# Designing a nanobody against a bacterial PIN-family toxin

The surface this nanobody covers is a patch of helices and adjoining loops, with aromatic and aliphatic side chains alongside asparagines and acidic groups. It belongs to a putative bacterial toxin-antitoxin system toxin of the PIN family, possibly one domain of the full protein.

Target sequence: MKKKLKKQGNSKIVKVVIDTNVLVSGLLTPNGNSAKIISLLLNEKIKILYDNRILEEYKEVLSRDRFGFNYEYIDALIEFIKQDGIFILAEPIADRIKDENDKKFLEVARSGDAKYLITGNKAHFPEEKIIVNPTGFLESL

Starting nanobody: QVQLQESGGGLVQAGGSLRLSCAASGSISGILLMGWYRQAPGKQREFVAISWEPYIRYAGSVKGRFTISRDNAKNTVYLQMNSLEPEDTAVYYCNVFYGGQNYWGQGTQVTVSA

Folding the sequences together gives this model.
Amino acid sequence: MKKKLKKQGNSKIVKVVIDTNVLVSGLLTPNGNSAKIISLLLNEKIKILYDNRILEEYKEVLSRDRFGFNYEYIDALIEFIKQDGIFILAEPIADRIKDENDKKFLEVARSGDAKYLITGNKAHFPEEKIIVNPTGFLESL
Amino acid sequence: QVQLQESGGGLVQAGGSLRLSCAASGSISGILLMGWYRQAPGKQREFVAISWEPYIRYAGSVKGRFTISRDNAKNTVYLQMNSLEPEDTAVYYCNVFYGGQNYWGQGTQVTVSA
């Protein structure tokens, strides 16, 4: 019986794609810009777009032993994204990008009409207005 | 460096209630992942509840009976345990993940008699 009184306002919730490196940075650096983005996500102030390829990368990368994350925290984040986020059936892109493994983020961002793709490594993506780093995203708010 | 101090454990009859507290001290600010785990004699430590404010997740065995909450001004996390059963008997541990590291309390004993 949850009321959405704050959503009666004049603005839409911003839809974003989040590169894995932003999640890693946000968990490791609790007062950094990436951590603020995770806080916005968990407070339902932004909506994350995803597909299964993105979720599998999140699980794989966040589970690496060197980060020391408890798997329950990883599972919690993944389950939150599945419950609160928007699943996108992404269409392939023809673009050649530096790291083919990053195509899925751009494919989901374009197919889902994301306002931003937030990444710690803009150089891996085409020069587009929607591609922002964490600082640039926070300044856009 | 984060230090954790649990309290509130004890002996209680089945059907009773207890409230556990875990006060975190040290240089803590920003996002703070906090949780409760428990370990019964002869068993592996198991997940009970996570608070990743405002997101909360419970183990299935305690959902509906246990409530995690936080007082951020005191850097304290609580576990309200209602409708306790003998199977809830365990040492309860507070966990904090902060700055890339896990911190654990000493644990507090909860014993539920039939």
């Amino acid at each position: 019986m949850k009321k959405k009184l704050k959503k009666q306002g004049n603005s839409k919730i911003v839809k974003v794609v989040i590169d894995t490196n932003v999640l890693v940075s946000g968990l490791l650096t609790p007062n950094g810009n990436s951590a603020k983005i995770i806080s916005l996500l968990l407070n339902e102030k932004i909506k994350i777009l995803y597909d299964n390829r993105i979720l599998e990368e999140y699980k794989e990368v966040l589970s690496r032993d060197r980060f020391g994350f408890n798997y329950e925290y990883i599972d919690a984040l993944i389950e939150f994204i599945k419950q609160d986020g928007i699943f996108i059936l992404a269409e392939p892109i023809a673009d050649r990008i530096k790291d083919e493994n990053d195509k899925k983020f751009l494919e989901v961002a374009r197919s889902g009409d994301a306002k931003y793709l937030i990444t710690g490594n803009k150089a891996h993506f085409p020069e587009e207005k929607i591609i922002v780093n964490p600082t640039g995203f926070l300044e856009s708010l | 460096q984060v230090q954790l101090q649990e309290s509130g454990g004890g002996l209680v009859q089945a059907g009773g209630s207890l409230r556990l507290s875990c006060a975190a001290s040290g240089s803590i600010s920003g996002i703070l992942l906090m949780g409760w785990y428990r370990q019964a004699p002869g068993k592996q430590r198991e997940f009970v509840a996570i608070s990743w404010e405002p997101y909360i997740r419970y183990a299935g065995s305690v959902k509906g009976r246990f409530t995690i909450s936080r007082d951020n001004a005191k850097n304290t996390v609580y576990l309200q345990m209602n409708s306790l059963e003998p199977e809830d008997t365990a040492v309860y541990y507070c966990n904090v993940f902060y700055g890339g590291q896990n911190y654990w309390g000493q644990g507090t004993q909860v014993t539920v008699s039939a």

All structures here are computed, and each gain or loss in binding reflects how a prediction model rates the interface, not a measurement. Numbering runs sequentially along each chain, without an antibody scheme. Every change is made in the nanobody, and each mutant is built on and compared with the template, the best design so far.

## 1. What happens with F97L and G99L in CDR3?

The predicted loss is large. In the template, F97 rests against the target's F69 and Y73, while G99 only grazes target L28 and P30. Leucine removes an aromatic ring at one site and adds bulk at the other. The mutant cannot be placed confidently on the target, and either change could be responsible.

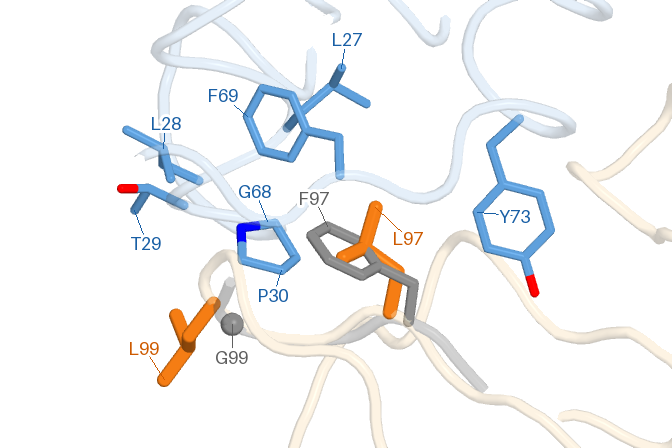
F97L and G99L near target L28, P30, F69 and Y73, with old side chains in gray, new ones in orange and target residues in blue. Dashes in these pictures mark polar contacts in a single prediction; only those that persist from model to model count as bonds in the text.

## 2. Can histidine replace asparagine in CDR3, as N102H?

This change alone brings a large predicted loss. N102 hydrogen-bonds to target N70 and to the backbone of target G68, whereas the histidine mutant has no reliable pose. Histidine can also form hydrogen bonds, but its larger ring may not present them where this loop needs them.

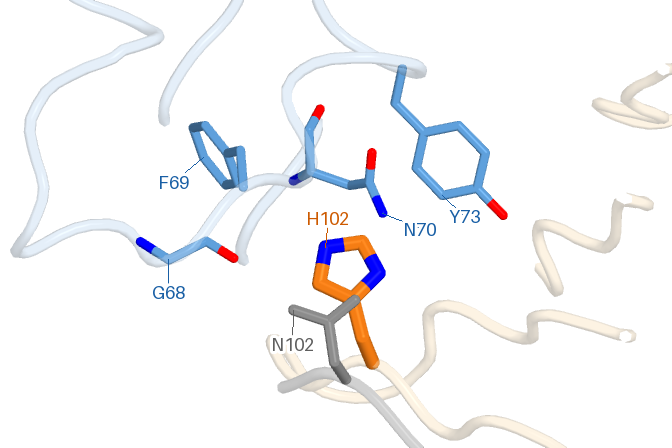
N102H beside target G68, F69, N70 and Y73.

## 3. How does F97N fare in CDR3?

It gives a predicted gain. N97 gives up the phenylalanine's packing on target F69, keeps contact with target Y73 and adds a hydrogen bond to the backbone of target G68. The nanobody's G35 backbone also gains a hydrogen bond to Y73. A small amide seems to suit a site where the target's loop exposes its backbone. F97N joins the template.

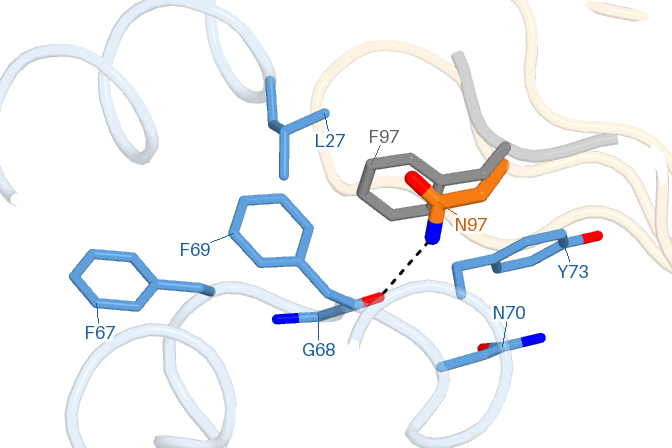
F97N among target G68, F69, N70 and Y73.

## 4. What comes of L33F in CDR1, with W52L and R57K in CDR2?

Together they produce a predicted gain. F33 keeps the leucine's contact with target Y73 and also reaches target L27. L52 lets go of those same residues, which the tryptophan touched, but stays on target L42 and L77. In effect, a ring at 33 takes over ground from a ring at 52.

Where R57 lay against target D75 and A76, K57 lies against A76 and E79, forming a salt bridge with the glutamate. The nanobody's N97 also picks up packing on target F69. All three changes carry forward, with no way to divide the credit.

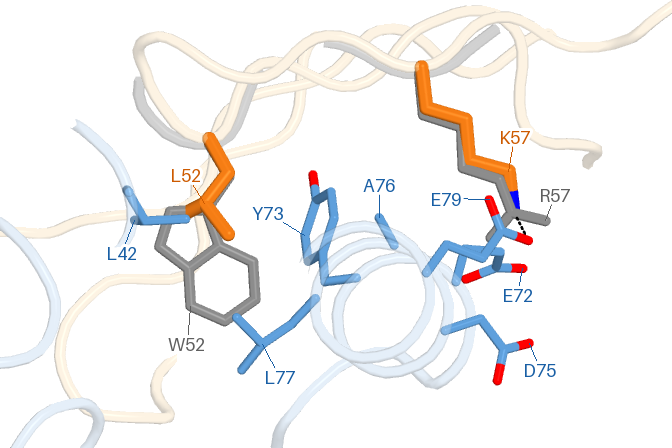
W52L and R57K with target L42, Y73, D75, A76, L77 and E79.

## 5. What do S29A in CDR1 and I50A in CDR2 do?

The pair earns a predicted gain. A29 loses the serine's hydrogen bonding to target N31, and neighboring CDR1 backbone bonds to that loop disappear too. A50 stays on target Y73 but no longer reaches target E72 as isoleucine did.

Meanwhile, the nanobody's F33 extends to target F69 and I74, and its L32 takes over target L42 from L52. Smaller side chains may let CDR1 settle closer to the hydrophobic surface, though neither change is tested alone. Both enter the template.

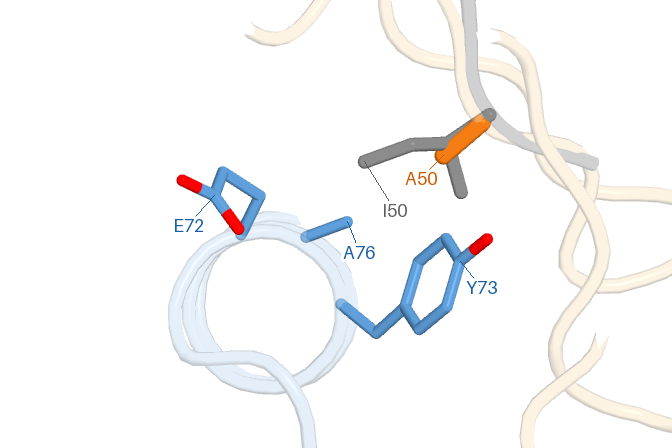
I50A next to target E72, Y73 and A76.

## 6. Where do F33D in CDR1 and L52V in CDR2 lead?

They lead to a large predicted loss, with no dependable pose. The template's F33 sits among target L27, F69, Y73 and I74, a greasy setting in which aspartate's charge would probably be costly. Valine may also be too short to match L52's contacts with target A76 and L77.

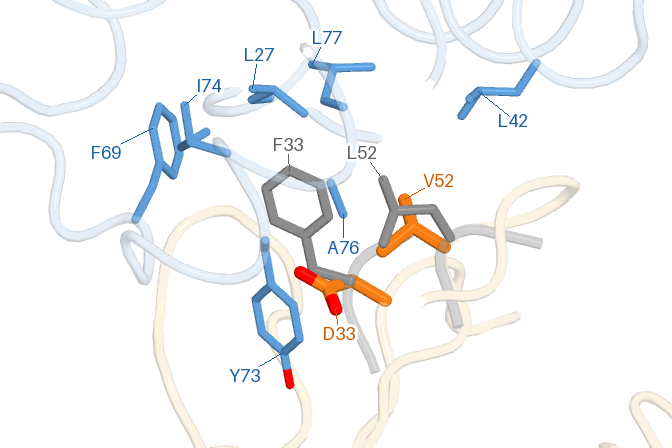
F33D and L52V laid onto the template's pose, near target L27, F69, Y73, I74, A76 and L77.

## 7. What about G35F in CDR1, L52V in CDR2 and G100E in CDR3?

Predicted binding falls sharply, and no trustworthy pose emerges. G35 bonds to target Y73 through its backbone, an approach that a phenyl ring could obstruct. Valine shortens the side chain facing target A76 and L77, and glutamate adds charge where G100 skims the target's L27, L28 and F67–F69 stretch. L52V has now appeared in two losing mutants, but never alone, so its share is unknown.

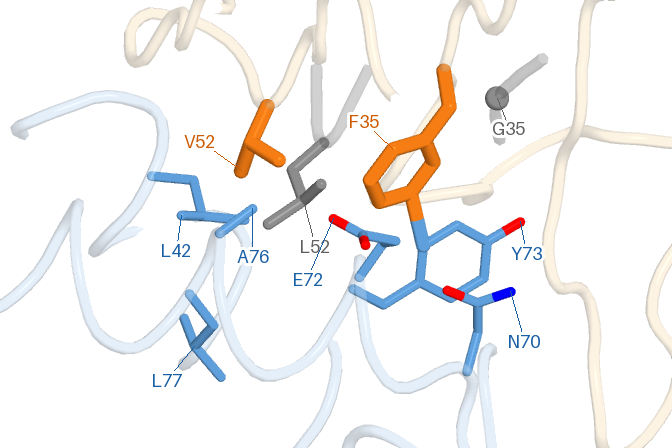
L52V and G35F with target N70, E72, Y73, A76 and L77.

## 8. What follows from Y55S in CDR2 and G100L in CDR3?

A large predicted loss follows. Y55 lies along the target's helix on A76, E79, F80 and Q83, and hydrogen-bonds to E79. Serine retains only F80. L100 packs against target L28 and F67, which glycine barely reached, but the nanobody's N97 leaves target F69 and its F33 leaves target I74. Lost helix coverage and a disturbed CDR3 are both plausible causes.

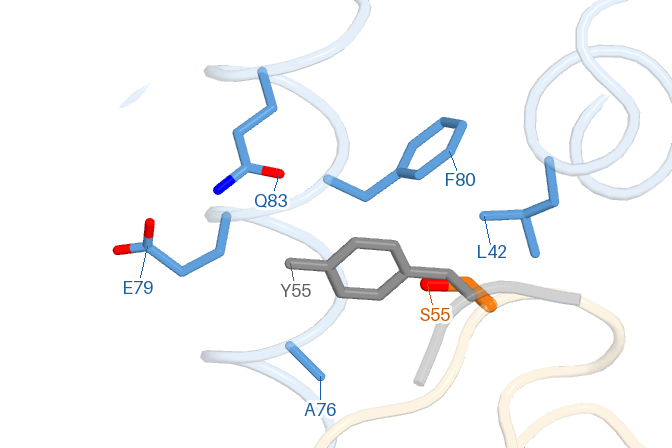
Y55S facing target A76, E79, F80 and Q83.

## 9. How is binding affected by Y55Q in CDR2, plus Y98M and N102Y in CDR3?

The model predicts a large loss and cannot settle on a pose. Glutamine offers hydrogen bonding but lacks Y55's flat face for the target's helix. Methionine removes the ring that Y98 lays on target P30, and tyrosine replaces the compact N102 amide bonded to target N70. That last change echoes N102H, although here all three are suspects.

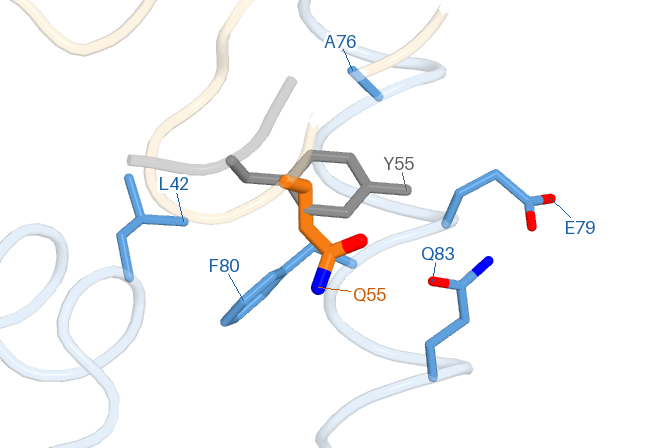
Y55Q near target A76, E79, F80 and Q83.

## 10. What is the effect of P54L in CDR2 and N95I in CDR3?

The effect is a large predicted loss. P54 touches target L42 and N43, while leucine keeps only N43. I95 preserves the backbone hydrogen bond to target Y73 but cannot make the asparagine's side-chain bonds to target N70 and Y73. The nanobody's F33 also slips off target F69 and I74. Losing those polar links may matter, as may releasing proline's constraint on CDR2.

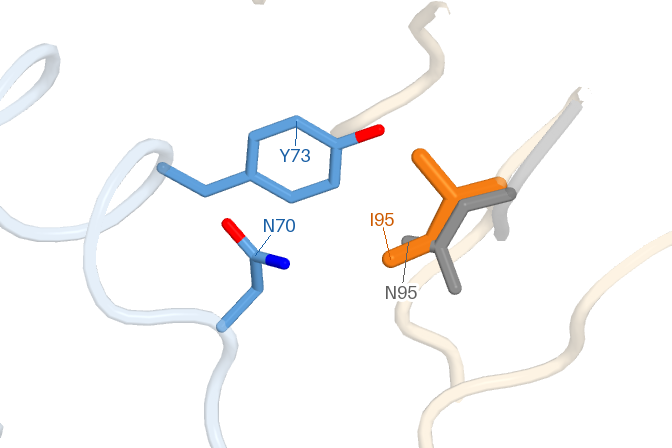
N95I beside target N70 and Y73.

## 11. How do F33M in CDR1 and L52P in CDR2 compare with the template?

They show a predicted loss, though a more moderate one. M33 keeps the phenylalanine's contacts with target L27, F69 and Y73 but misses I74. P52 hardly reaches target A76 and abandons L77, both of which leucine covered. The nanobody's Y55 and K57 also stop packing on target E79. Methionine appears to fill much of the ring's space, while proline may reshape CDR2.

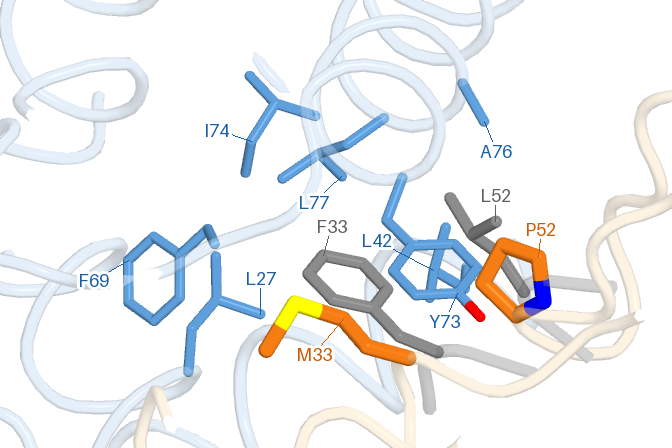
F33M and L52P among target L27, F69, Y73, I74, A76 and L77.

## 12. Does E53L in CDR2 make a difference?

Predicted binding is essentially unchanged. Glutamate only brushes target L42, and leucine only brushes L42 and N43. Elsewhere a few contacts shift, including a new hydrogen bond from the nanobody's Y98 to target N31. Position 53 seems too peripheral for this swap to matter, and the template keeps E53.

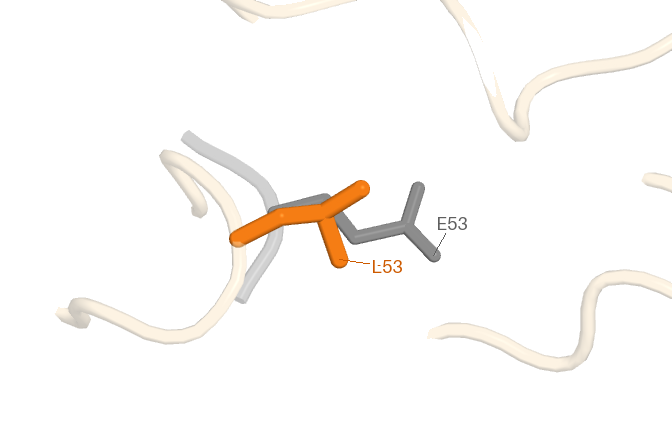
E53L, with no target residue close enough to be drawn.

## 13. What does G100P do in CDR3?

It causes a predicted loss. Proline packs on target L28, which glycine barely touched, but the nanobody's N97 loses its hydrogen bonds to target N70 and the G68 backbone, along with its packing on F69. Glycine probably permits a loop shape that positions N97. A residue can therefore matter while making almost no contact itself.

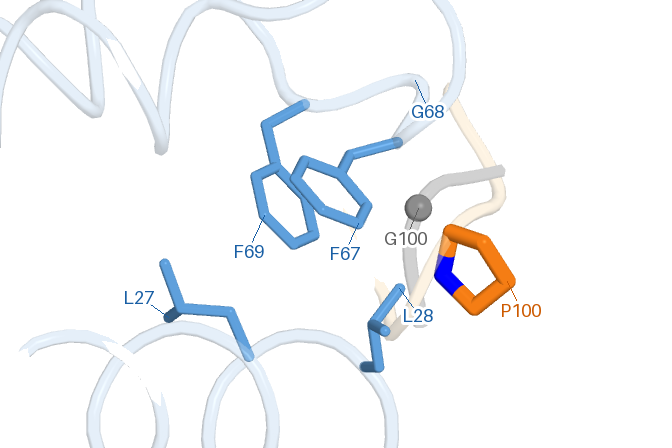
G100P near target L27, L28, F67, G68 and F69.

## 14. How does the design respond to F33N in CDR1 and N95D in CDR3?

It suffers a large predicted loss. N33 retains only target Y73 from the phenylalanine's hydrophobic cluster. D95 still hydrogen-bonds to target N70 and Y73, but loses the asparagine's packing and backbone bond with Y73. The nanobody's framework Y37 also loses its hydrogen bonds to target N70 and E72. An underfilled cluster could explain the result, as could new negative charge near the acidic E72.

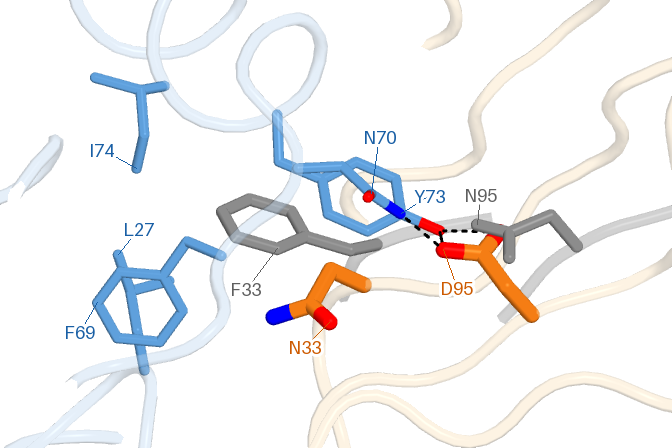
F33N and N95D with target L27, F69, N70, Y73 and I74.

## 15. What results from Y55W in CDR2 and Y98R in CDR3?

The prediction stays about level. W55 covers target A76, E79, F80 and Q83 as tyrosine did, trading the hydrogen bond to E79 for one to the A76 backbone. R98 rests on target P30, just as Y98 did. Both replacements seem able to do the old jobs, but neither is carried forward.

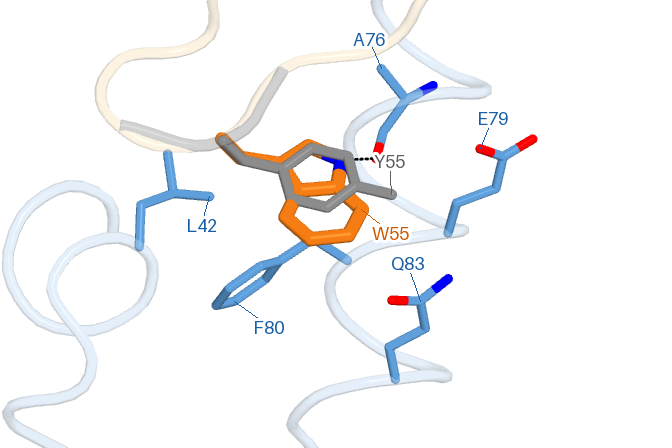
Y55W against target A76, E79, F80 and Q83.

## 16. What happens with Y55F in CDR2, plus N95F and G100K in CDR3?

The combination brings a large predicted loss, and its pose is uncertain. F55 keeps a ring but lacks the hydroxyl for bonding to target E79. F95 puts bulk in place of the amide that bonded to target N70 and Y73, and K100 replaces a flexible glycine with a long, charged side chain. With all three changed, this says little about the hydroxyl alone.

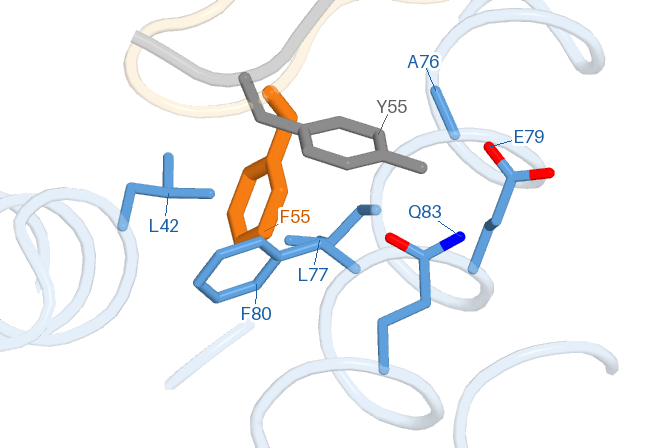
Y55F laid onto the template's pose, near target A76, E79, F80 and Q83.

## What does this target want from a binder?

The best design is mutant 5, which carries S29A, L33F, I50A, W52L, R57K and F97N. It shows a large predicted gain over the start and a confidently modelled interface.

Final nanobody: QVQLQESGGGLVQAGGSLRLSCAASGSIAGILFMGWYRQAPGKQREFVAASLEPYIKYAGSVKGRFTISRDNAKNTVYLQMNSLEPEDTAVYYCNVNYGGQNYWGQGTQVTVSA

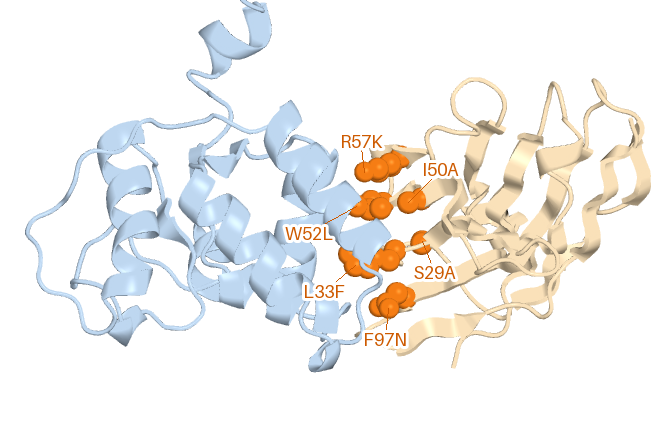
The whole final complex, with the target in pale blue, the nanobody in pale orange and side chains that differ from the start as orange spheres.

The predictions favor a binder built around the target's Y73. On the nanobody, that means a large hydrophobic side chain at 33, best phenylalanine among those tried, with small residues at 35 and 50. Asparagines at 95, 97 and 102 supply hydrogen bonds to the target's G68–N70 loop, apparently helped by glycine at 100. Framework Y37 and F47 cover target E72, though they were never varied.

Along the target's A76–Q83 helix, the favored design has leucine at 52, a broad ring such as tyrosine or tryptophan at 55, and lysine at 57 paired with target E79. Its L32 and P54 cover target L42, while positions 53 and 98 appear more forgiving.

The predictions argue most directly against histidine at 102 and proline at 100, each tested alone. Evidence from combined changes also discourages small polar residues at 33, shortening 52, removing the ring at 55, adding bulk at 35 or 100, and replacing the amide at 95.